# Mutations in an antibody Fv against a DUF3168 domain-containing protein

Target, a DUF3168 domain-containing protein from Gammaproteobacteria: MIENSIRKKALASQALMALIGDNFHLTENHNSKDNYIFLTVIDDETPIEIHLENNQSEAFVQFDCYSKLPANAKAIAKQIEVTFNKKGFTDTHVNVQLALKQRRIPDFDTDSKLYRESYEYIFYYHNINNEV

Starting Fv, with heavy (HC) and light (LC) chains each numbered sequentially: VH: QVQLVQSGAEVKKPGSSVKVSCKASGGTYSLYLTSWVRQAPGQGLEYLGYIIPAYVFANYNEKFKGRVTITADKSTSTAYMELSSLRSEDTAVYYCAREELDDPSPEYGELVWGQGTMVTVSS VL: DVVMTQSPLSLPVTLGQPASISCRSSQSLDDDVPNPTLNWFQQRPGQSPRRLIYKVSNRDSGVPDRFSGSGSGTDFTLKISRVEAEDVGVYYCMQNRNIQWTFGQGTKLEIK

Predicted complex (target, then binder):
Amino acid sequence: MIENSIRKKALASQALMALIGDNFHLTENHNSKDNYIFLTVIDDETPIEIHLENNQSEAFVQFDCYSKLPANAKAIAKQIEVTFNKKGFTDTHVNVQLALKQRRIPDFDTDSKLYRESYEYIFYYHNINNEV
Amino acid sequence: QVQLVQSGAEVKKPGSSVKVSCKASGGTYSLYLTSWVRQAPGQGLEYLGYIIPAYVFANYNEKFKGRVTITADKSTSTAYMELSSLRSEDTAVYYCAREELDDPSPEYGELVWGQGTMVTVSS
Amino acid sequence: DVVMTQSPLSLPVTLGQPASISCRSSQSLDDDVPNPTLNWFQQRPGQSPRRLIYKVSNRDSGVPDRFSGSGSGTDFTLKISRVEAEDVGVYYCMQNRNIQWTFGQGTKLEIK
Repeated sequence: MIENSIRKKALASQALMALIGDNFHLTENHNSKDNYIFLTVIDDETPIEIHLENNQSEAFVQFDCYSKLPANAKAIAKQIEVTFNKKGFTDTHVNVQLALKQRRIPDFDTDSKLYRESYEYIFYYHNINNEV
Repeated sequence: QVQLVQSGAEVKKPGSSVKVSCKASGGTYSLYLTSWVRQAPGQGLEYLGYIIPAYVFANYNEKFKGRVTITADKSTSTAYMELSSLRSEDTAVYYCAREELDDPSPEYGELVWGQGTMVTVSS
Repeated sequence: DVVMTQSPLSLPVTLGQPASISCRSSQSLDDDVPNPTLNWFQQRPGQSPRRLIYKVSNRDSGVPDRFSGSGSGTDFTLKISRVEAEDVGVYYCMQNRNIQWTFGQGTKLEIK
């Protein structure tokens, strides 16, 4: 799925790795006590296209960047922006033609001991055929 | 290119603390990480932790957590490692190493080492 | 908690002959996360360590092409195709998962 490729691309960043290690999570909340990212796929659409040439998908994703310090949460979010915004990438599963930062998501959870910086992105991509 | 110069050798008594400095020169404006490593006489390399000065973010080897403090002063391009409650087994050469965090580049960031600082803990 | 184990710990070599150093990690470094890889360091007598190889097989700047790295999973190898006098020193493998460096014990290379 596109989220696995996003995670893999993000964790290839040295700057991001130095901030969060491998604490990039896709499915459920975990018991993390330090810097991490949680990725949520908000919407993932493949148009009902008849032509194979138009097998384009659009994924709307949210990056939630957490830290004990607000400056570090912002630093994590900045490295996500450096990695993805106005860029593409290809791996064995997907070709991402372009990813765009859309908006900041306001923080509405105040019970956490962690600061959060959240941003929504749209990913324009297609799946690469997984061989025979 | 970037050069790292460390503070001079120190002789300390057990129970005291030591603070080693690591000053960078010739560096450019970039995102980087400074690590600290030690080597006891005749022994291998042991990692202490690192700092990212731009983010005021430090992380430590759990073995040394509570005794080691790593700090940085961006205005002087100097990183510091302080080790407290010194014991004889803390006698070692202490090295700093700097790695540039350059994710847009296809190349791995350059890694530069300081000359080392001998710390001797003796009664 | 990744443990790195090197063999041999002592490696006497005749000038001009090949040398090979093995490194084994307690955990696979080839998970499906593009996580930190295996590095090789050289420490000449009385000097600071120097990185030779990063990401298993990539030579660092200024490293002679007689040095090569290979491996995957838990098993990694540094090779020197023709040992020269300047190669005397201690060689360390290192992994850097989550920027928590752990080194092998070191392999002392000597000319016999």

All structures and binding outcomes here were predicted computationally, not measured.

## HC Tyr55Pro / LC Pro34Asn

This variant ranked lower than the starting design, which was retained. HC Tyr55 in CDR-H2 had rested against target Leu19 and Ala75 and hydrogen-bonded to Gln79, while LC Pro34 in CDR-L1 had covered target Lys8, Leu11 and Ala12. The variant could not be placed reliably. Proline lacks tyrosine's reach and hydroxyl, and asparagine makes a nonpolar contact polar, so either mutation could have contributed.

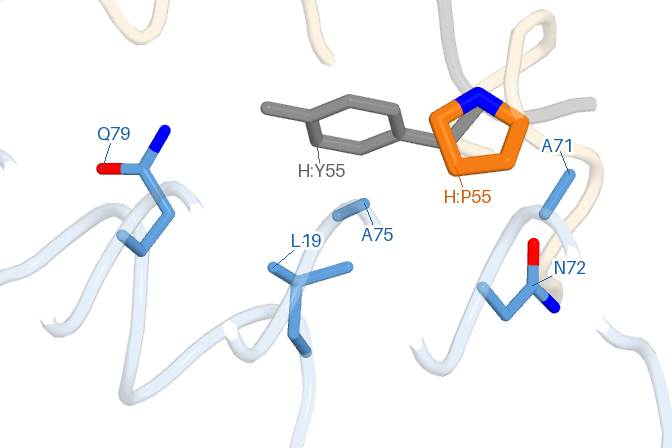
HC Tyr55Pro, with the old side chain in gray, the new one in orange, and target Leu19, Ala71, Asn72, Ala75 and Gln79 in blue. These views use one predicted model apiece and draw its polar contacts as dashes; the discussion ignores those that don't recur across predictions.

## HC Glu100Asn / LC Arg97Ile

Predicted affinity rose sharply with this pair, and both mutations were carried forward. HC position 100 in CDR-H3 had no consistent target contact with either side chain. In CDR-L3, LC Arg97 gave up a salt bridge to target Asp22, and isoleucine only grazed Met17, Gly21 and Asp22.

The Fv also shifted. HC Tyr50 gained packing against target Ala18, and HC Tyr55 against target Lys78 and Gln79, while HC Ile52 left target Ala18 and LC Asn98 lost its contacts with target Gly21 and Asp22. Better seating of the tyrosines may have outweighed the losses, but neither mutation could be credited alone.

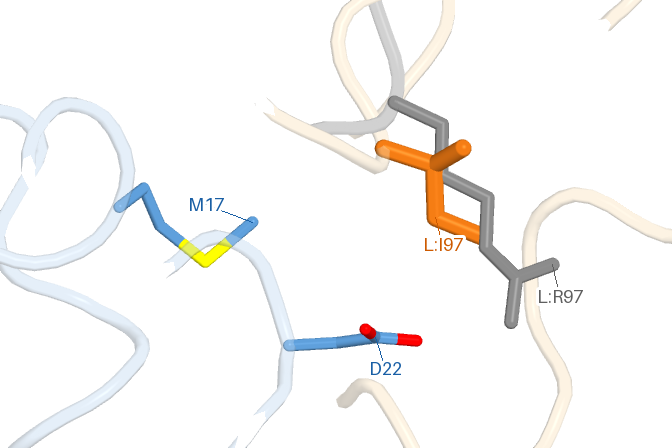
LC Arg97Ile beside target Met17 and Asp22.

## HC Pro104Glu

This CDR-H3 mutation was predicted to improve binding and joined the best design so far. Proline had made no lasting contact, whereas glutamate formed a salt bridge with Lys87 in a target loop. Supplying a negative partner for that lysine was the likely source of the gain.

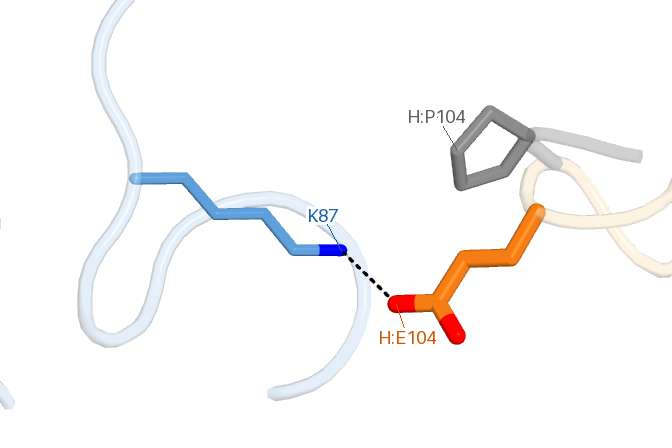
HC Pro104Glu with target Lys87.

## HC Leu31Ala / HC Tyr50Val

Together, these mutations were predicted to be strongly deleterious and were dropped. HC Leu31 in CDR-H1 had only brushed target Ala15 and Gln79. HC Tyr50 in CDR-H2 had both packed against target Ala18 and hydrogen-bonded to its backbone. No dependable model of the new complex emerged. Valine is short and has no hydroxyl, making the tyrosine's loss the likelier cause, though this pair did not isolate it.

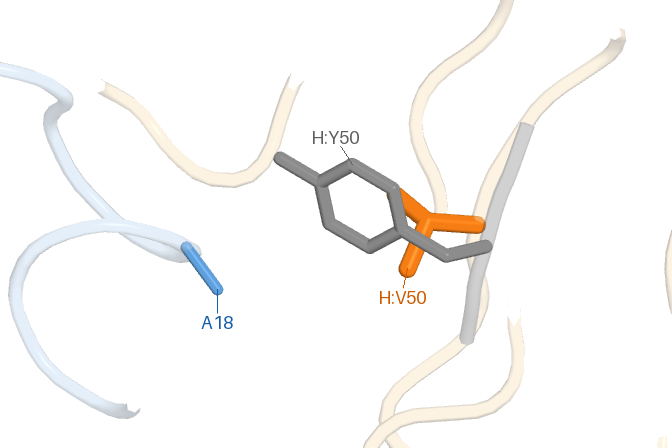
HC Tyr50Val near target Ala18, with the variant superimposed on the earlier design's pose.

## HC Phe57Asn / LC Ile97Val

The variant ranked far lower and was set aside. In the best design so far, HC Phe57 in CDR-H2 lay against target Leu19 and Asn72, and LC Ile97 had settled against target Asp22 with a hydrogen bond between their backbones. The variant's placement was uncertain. Both mutations removed nonpolar surface, and exchanging an aromatic ring for a small amide beside a leucine was plausibly the greater disruption.

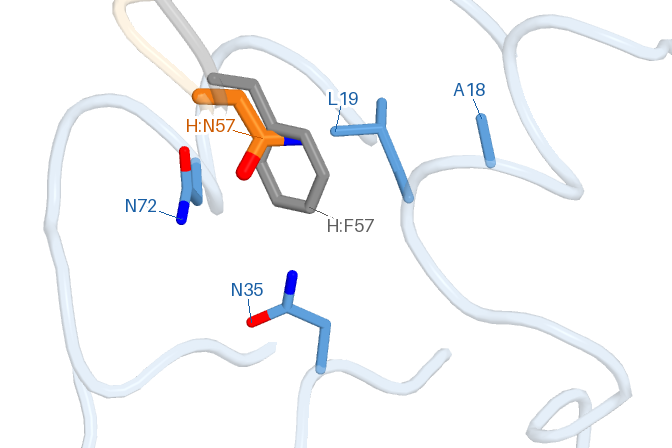
HC Phe57Asn among target Ala18, Leu19, Asn35 and Asn72.

## LC Asp31Pro / LC Ile97Lys

This combination was expected to enhance affinity and became the best design so far. LC Asp31 in CDR-L1 had held a negative charge close to target Asp22, and proline removed it without making a steady contact of its own. LC Lys97 kept the backbone hydrogen bond to target Asp22 and added a salt bridge.

Both changes suited an acidic site, so their contributions could not be separated. A positive charge at LC 97 was evidently not the whole story, since the earlier variant that removed arginine had also ranked higher.

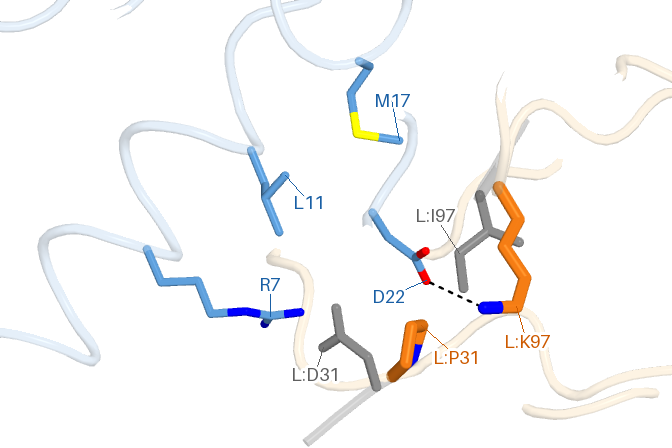
LC Ile97Lys and LC Asp31Pro with target Arg7, Leu11, Met17 and Asp22.

## HC Tyr50Leu / HC Tyr108Ile

Predicted affinity fell, and neither mutation was kept. HC Leu50 scarcely reached target Ala18 and lost the hydrogen bond to its backbone. In CDR-H3, HC Ile108 still packed against target Gln14 but likewise lost tyrosine's bond to the backbone. Hydrophobic character alone thus seemed insufficient at one or both sites.

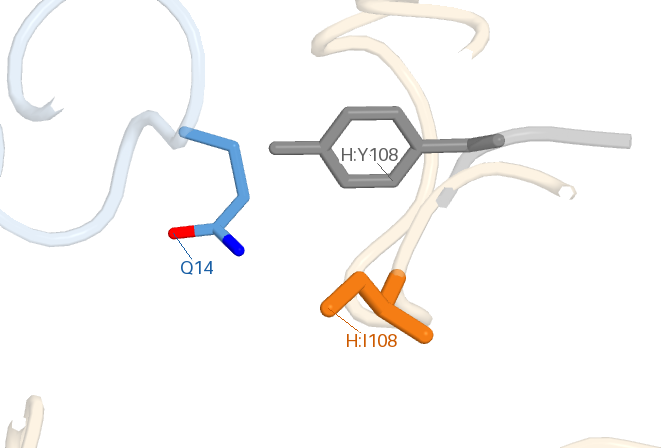
HC Tyr108Ile at target Gln14, with the old binder superimposed on the new pose.

## HC Phe57Ser

Serine here was predicted to impair binding, so phenylalanine stayed. The serine hydrogen-bonded to target Asn72 but gave up the ring's packing against Leu19 and Asn72. Elsewhere, HC Asn59 gained a hydrogen bond to target Asn35 and LC Val33 met target Met17, while HC Glu62 approached the like-charged target Asp34 and HC Tyr50 lost packing against target Ala18. The new contacts apparently did not repay the lost packing and possible repulsion.

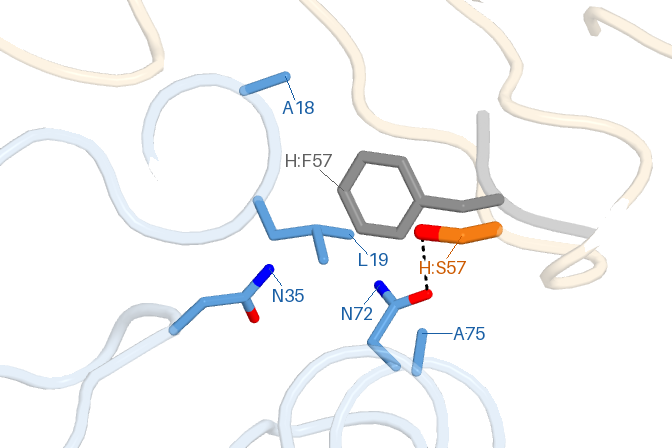
HC Phe57Ser with target Ala18, Leu19, Asn35, Asn72 and Ala75.

## HC Tyr50Arg

This mutation was expected to reduce affinity greatly and was rejected. Arginine still hydrogen-bonded to the backbone of target Ala18 but no longer packed against that residue. The salt bridge from HC Glu104 to target Lys87 also disappeared, as did the contact of LC Val33 with target Leu11. This suggested that a hydrogen-bond donor was not enough, and that a rigid, neutral ring suited the site better than a flexible, charged chain.

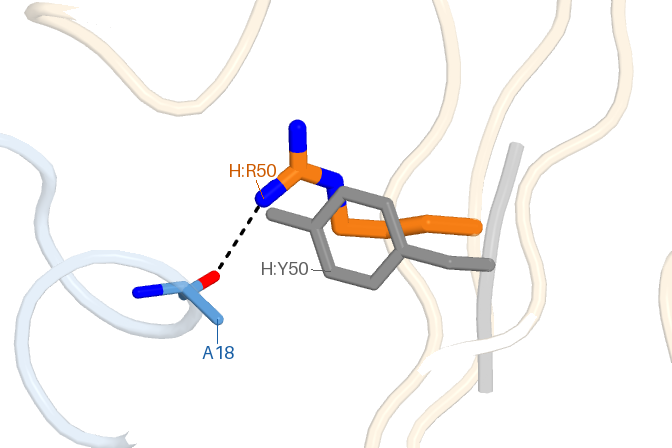
HC Tyr50Arg next to target Ala18.

## HC Tyr50Ala / LC Asn96Gly

The pair ranked lower, leaving the best design so far unchanged. HC Ala50 retained neither the packing nor the hydrogen bond at target Ala18. In CDR-L3, LC position 96 merely traded a glancing contact with target Met17 for one with Gly21, and LC Val33 again lost target Leu11. Removing the tyrosine was the clearest explanation, although glycine may also have loosened its loop.

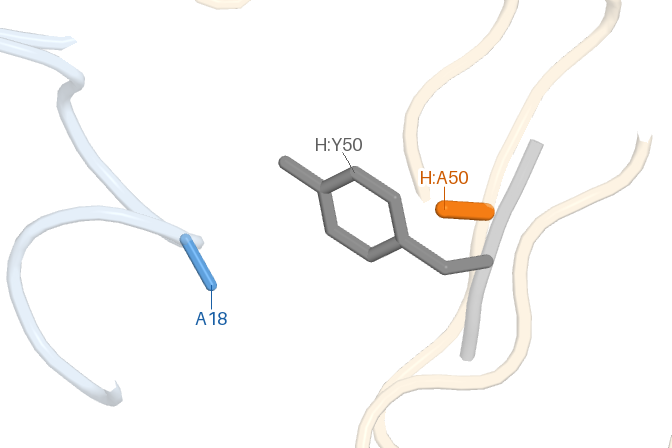
HC Tyr50Ala with target Ala18.

## HC Val56Gln / LC Asp32Trp

These mutations were predicted to be roughly neutral together and were not adopted. HC Val56 in CDR-H2 had skimmed target Asn72, and LC Asp32 in CDR-L1 had skimmed target Arg7 and Lys8. Neither replacement engaged the target consistently, so even tryptophan's large ring added no packing. LC Val33 lost target Leu11 here too, suggesting that this loss alone did not explain other variants' lower ranks.

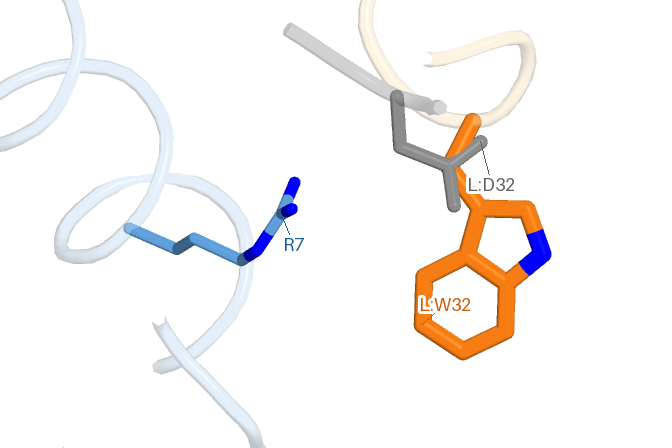
LC Asp32Trp near target Arg7.

## HC Leu31Phe / LC Asp32Gly

Predicted affinity fell steeply, and the variant was discarded. HC Phe31 packed against target Ala15, which leucine had only brushed, while LC Gly32 remained marginally in touch with target Lys8. HC Tyr108 lost its packing against target Gln14. The larger ring might have disturbed that neighboring contact, but the contacts did not readily explain so large a drop.

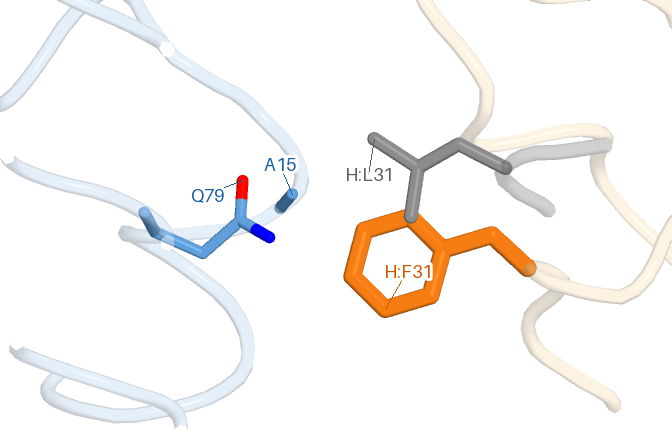
HC Leu31Phe with target Ala15 and Gln79.

## HC Phe57Ile / LC Ile99Leu

This variant was predicted to impair binding severely and was not kept. In the best design so far, HC Phe57 covered target Leu19 and Asn72, and LC Ile99 in CDR-L3 sat against target Ile20. The variant had no trustworthy pose from which to read new contacts. Because both mutations preserved hydrophobicity, side-chain shape probably mattered at one or both positions.

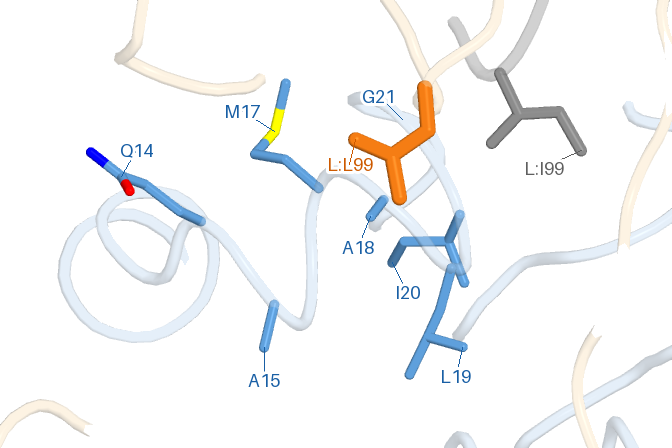
LC Ile99Leu near target Met17, Ala18, Leu19, Ile20 and Gly21, with the variant superimposed on the earlier design's pose.

## LC Pro34Leu / LC Lys55Trp

The two mutations were expected to reduce affinity and were left out. LC Leu34 packed against target Lys8 as proline had. In CDR-L2, LC Trp55 grazed target Ala12 and Gln14, where lysine had grazed Ala12, and LC Val33 lost target Leu11. These small contact changes left the result largely unexplained, though losing proline's restraint on CDR-L1 was one possibility.

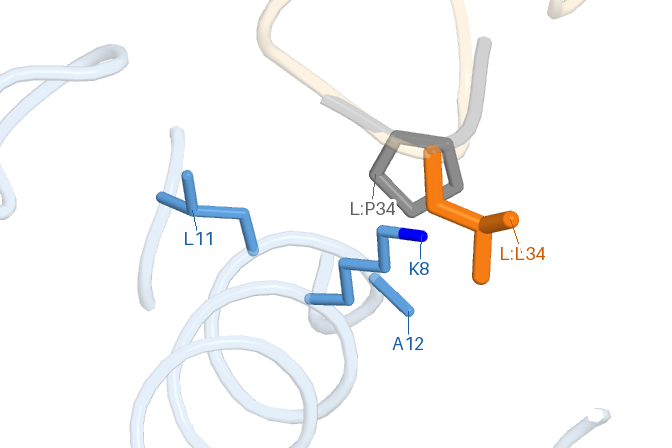
LC Pro34Leu beside target Lys8, Leu11 and Ala12.

## HC Val56Pro / LC Ile99Val

Against the best design so far, this variant ranked lower and was not carried forward. LC Val99 kept the contact with target Ile20 and added Leu19, while HC Pro56 lost valine's faint contact with target Asn72. Both HC Ile52 and HC Tyr55 came away from target Leu19. Proline may have distorted CDR-H2, although an effect of the LC mutation could not be excluded.

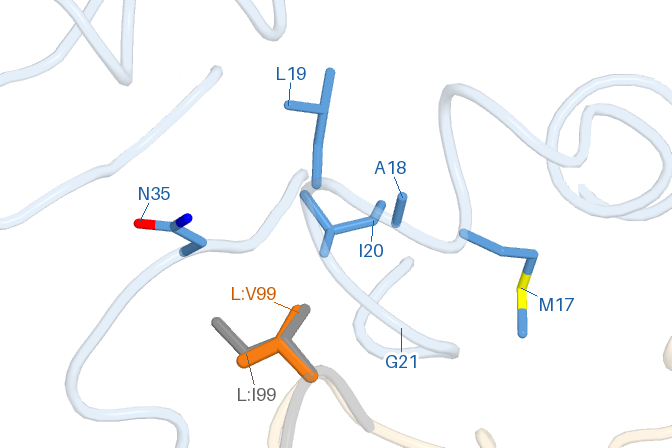
LC Ile99Val among target Met17, Ala18, Leu19, Ile20, Gly21 and Asn35.

## The overall best design and what the predictions favored

The best design carried HC Glu100Asn / HC Pro104Glu / LC Asp31Pro / LC Arg97Lys. It ranked far higher than the start, and its interface was modelled with confidence.

Its sequence: VH: QVQLVQSGAEVKKPGSSVKVSCKASGGTYSLYLTSWVRQAPGQGLEYLGYIIPAYVFANYNEKFKGRVTITADKSTSTAYMELSSLRSEDTAVYYCARENLDDESPEYGELVWGQGTMVTVSS VL: DVVMTQSPLSLPVTLGQPASISCRSSQSLDPDVPNPTLNWFQQRPGQSPRRLIYKVSNRDSGVPDRFSGSGSGTDFTLKISRVEAEDVGVYYCMQNKNIQWTFGQGTKLEIK

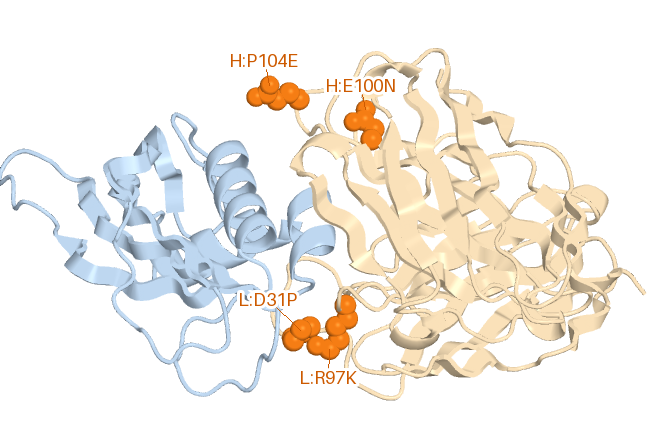
The whole final complex, with the target in pale blue, the binder in pale orange and side chains that differ from the start as orange spheres.

The predictions favored aromatic CDR-H2 residues against the target's helices: HC Tyr50 packing and hydrogen-bonding at target Ala18, HC Phe57 covering target Leu19 and Asn72, and HC Tyr55 spanning target Leu19, Ala75, Lys78 and Gln79. Single mutations supported the first two most directly. HC Tyr108 provided a similar pairing of ring and hydroxyl at target Gln14.

Around these, the preferred model had nonpolar side chains at HC Ile52, HC Leu101, LC Pro34 and LC Ile99, meeting target Leu19, Ala15, Lys8 and Ile20 respectively. Complementary charges were also favored, with HC Glu104 facing target Lys87, and LC Lys97 facing target Asp22 alongside an uncharged LC position 31.

The predictions argued against replacing HC Tyr50 or HC Phe57 with small, aliphatic or charged residues of the kinds tried, even when a hydrogen bond was available. Less certainly, they disfavored proline at HC 55 or 56, and they showed no benefit from extra bulk at positions that only grazed the target.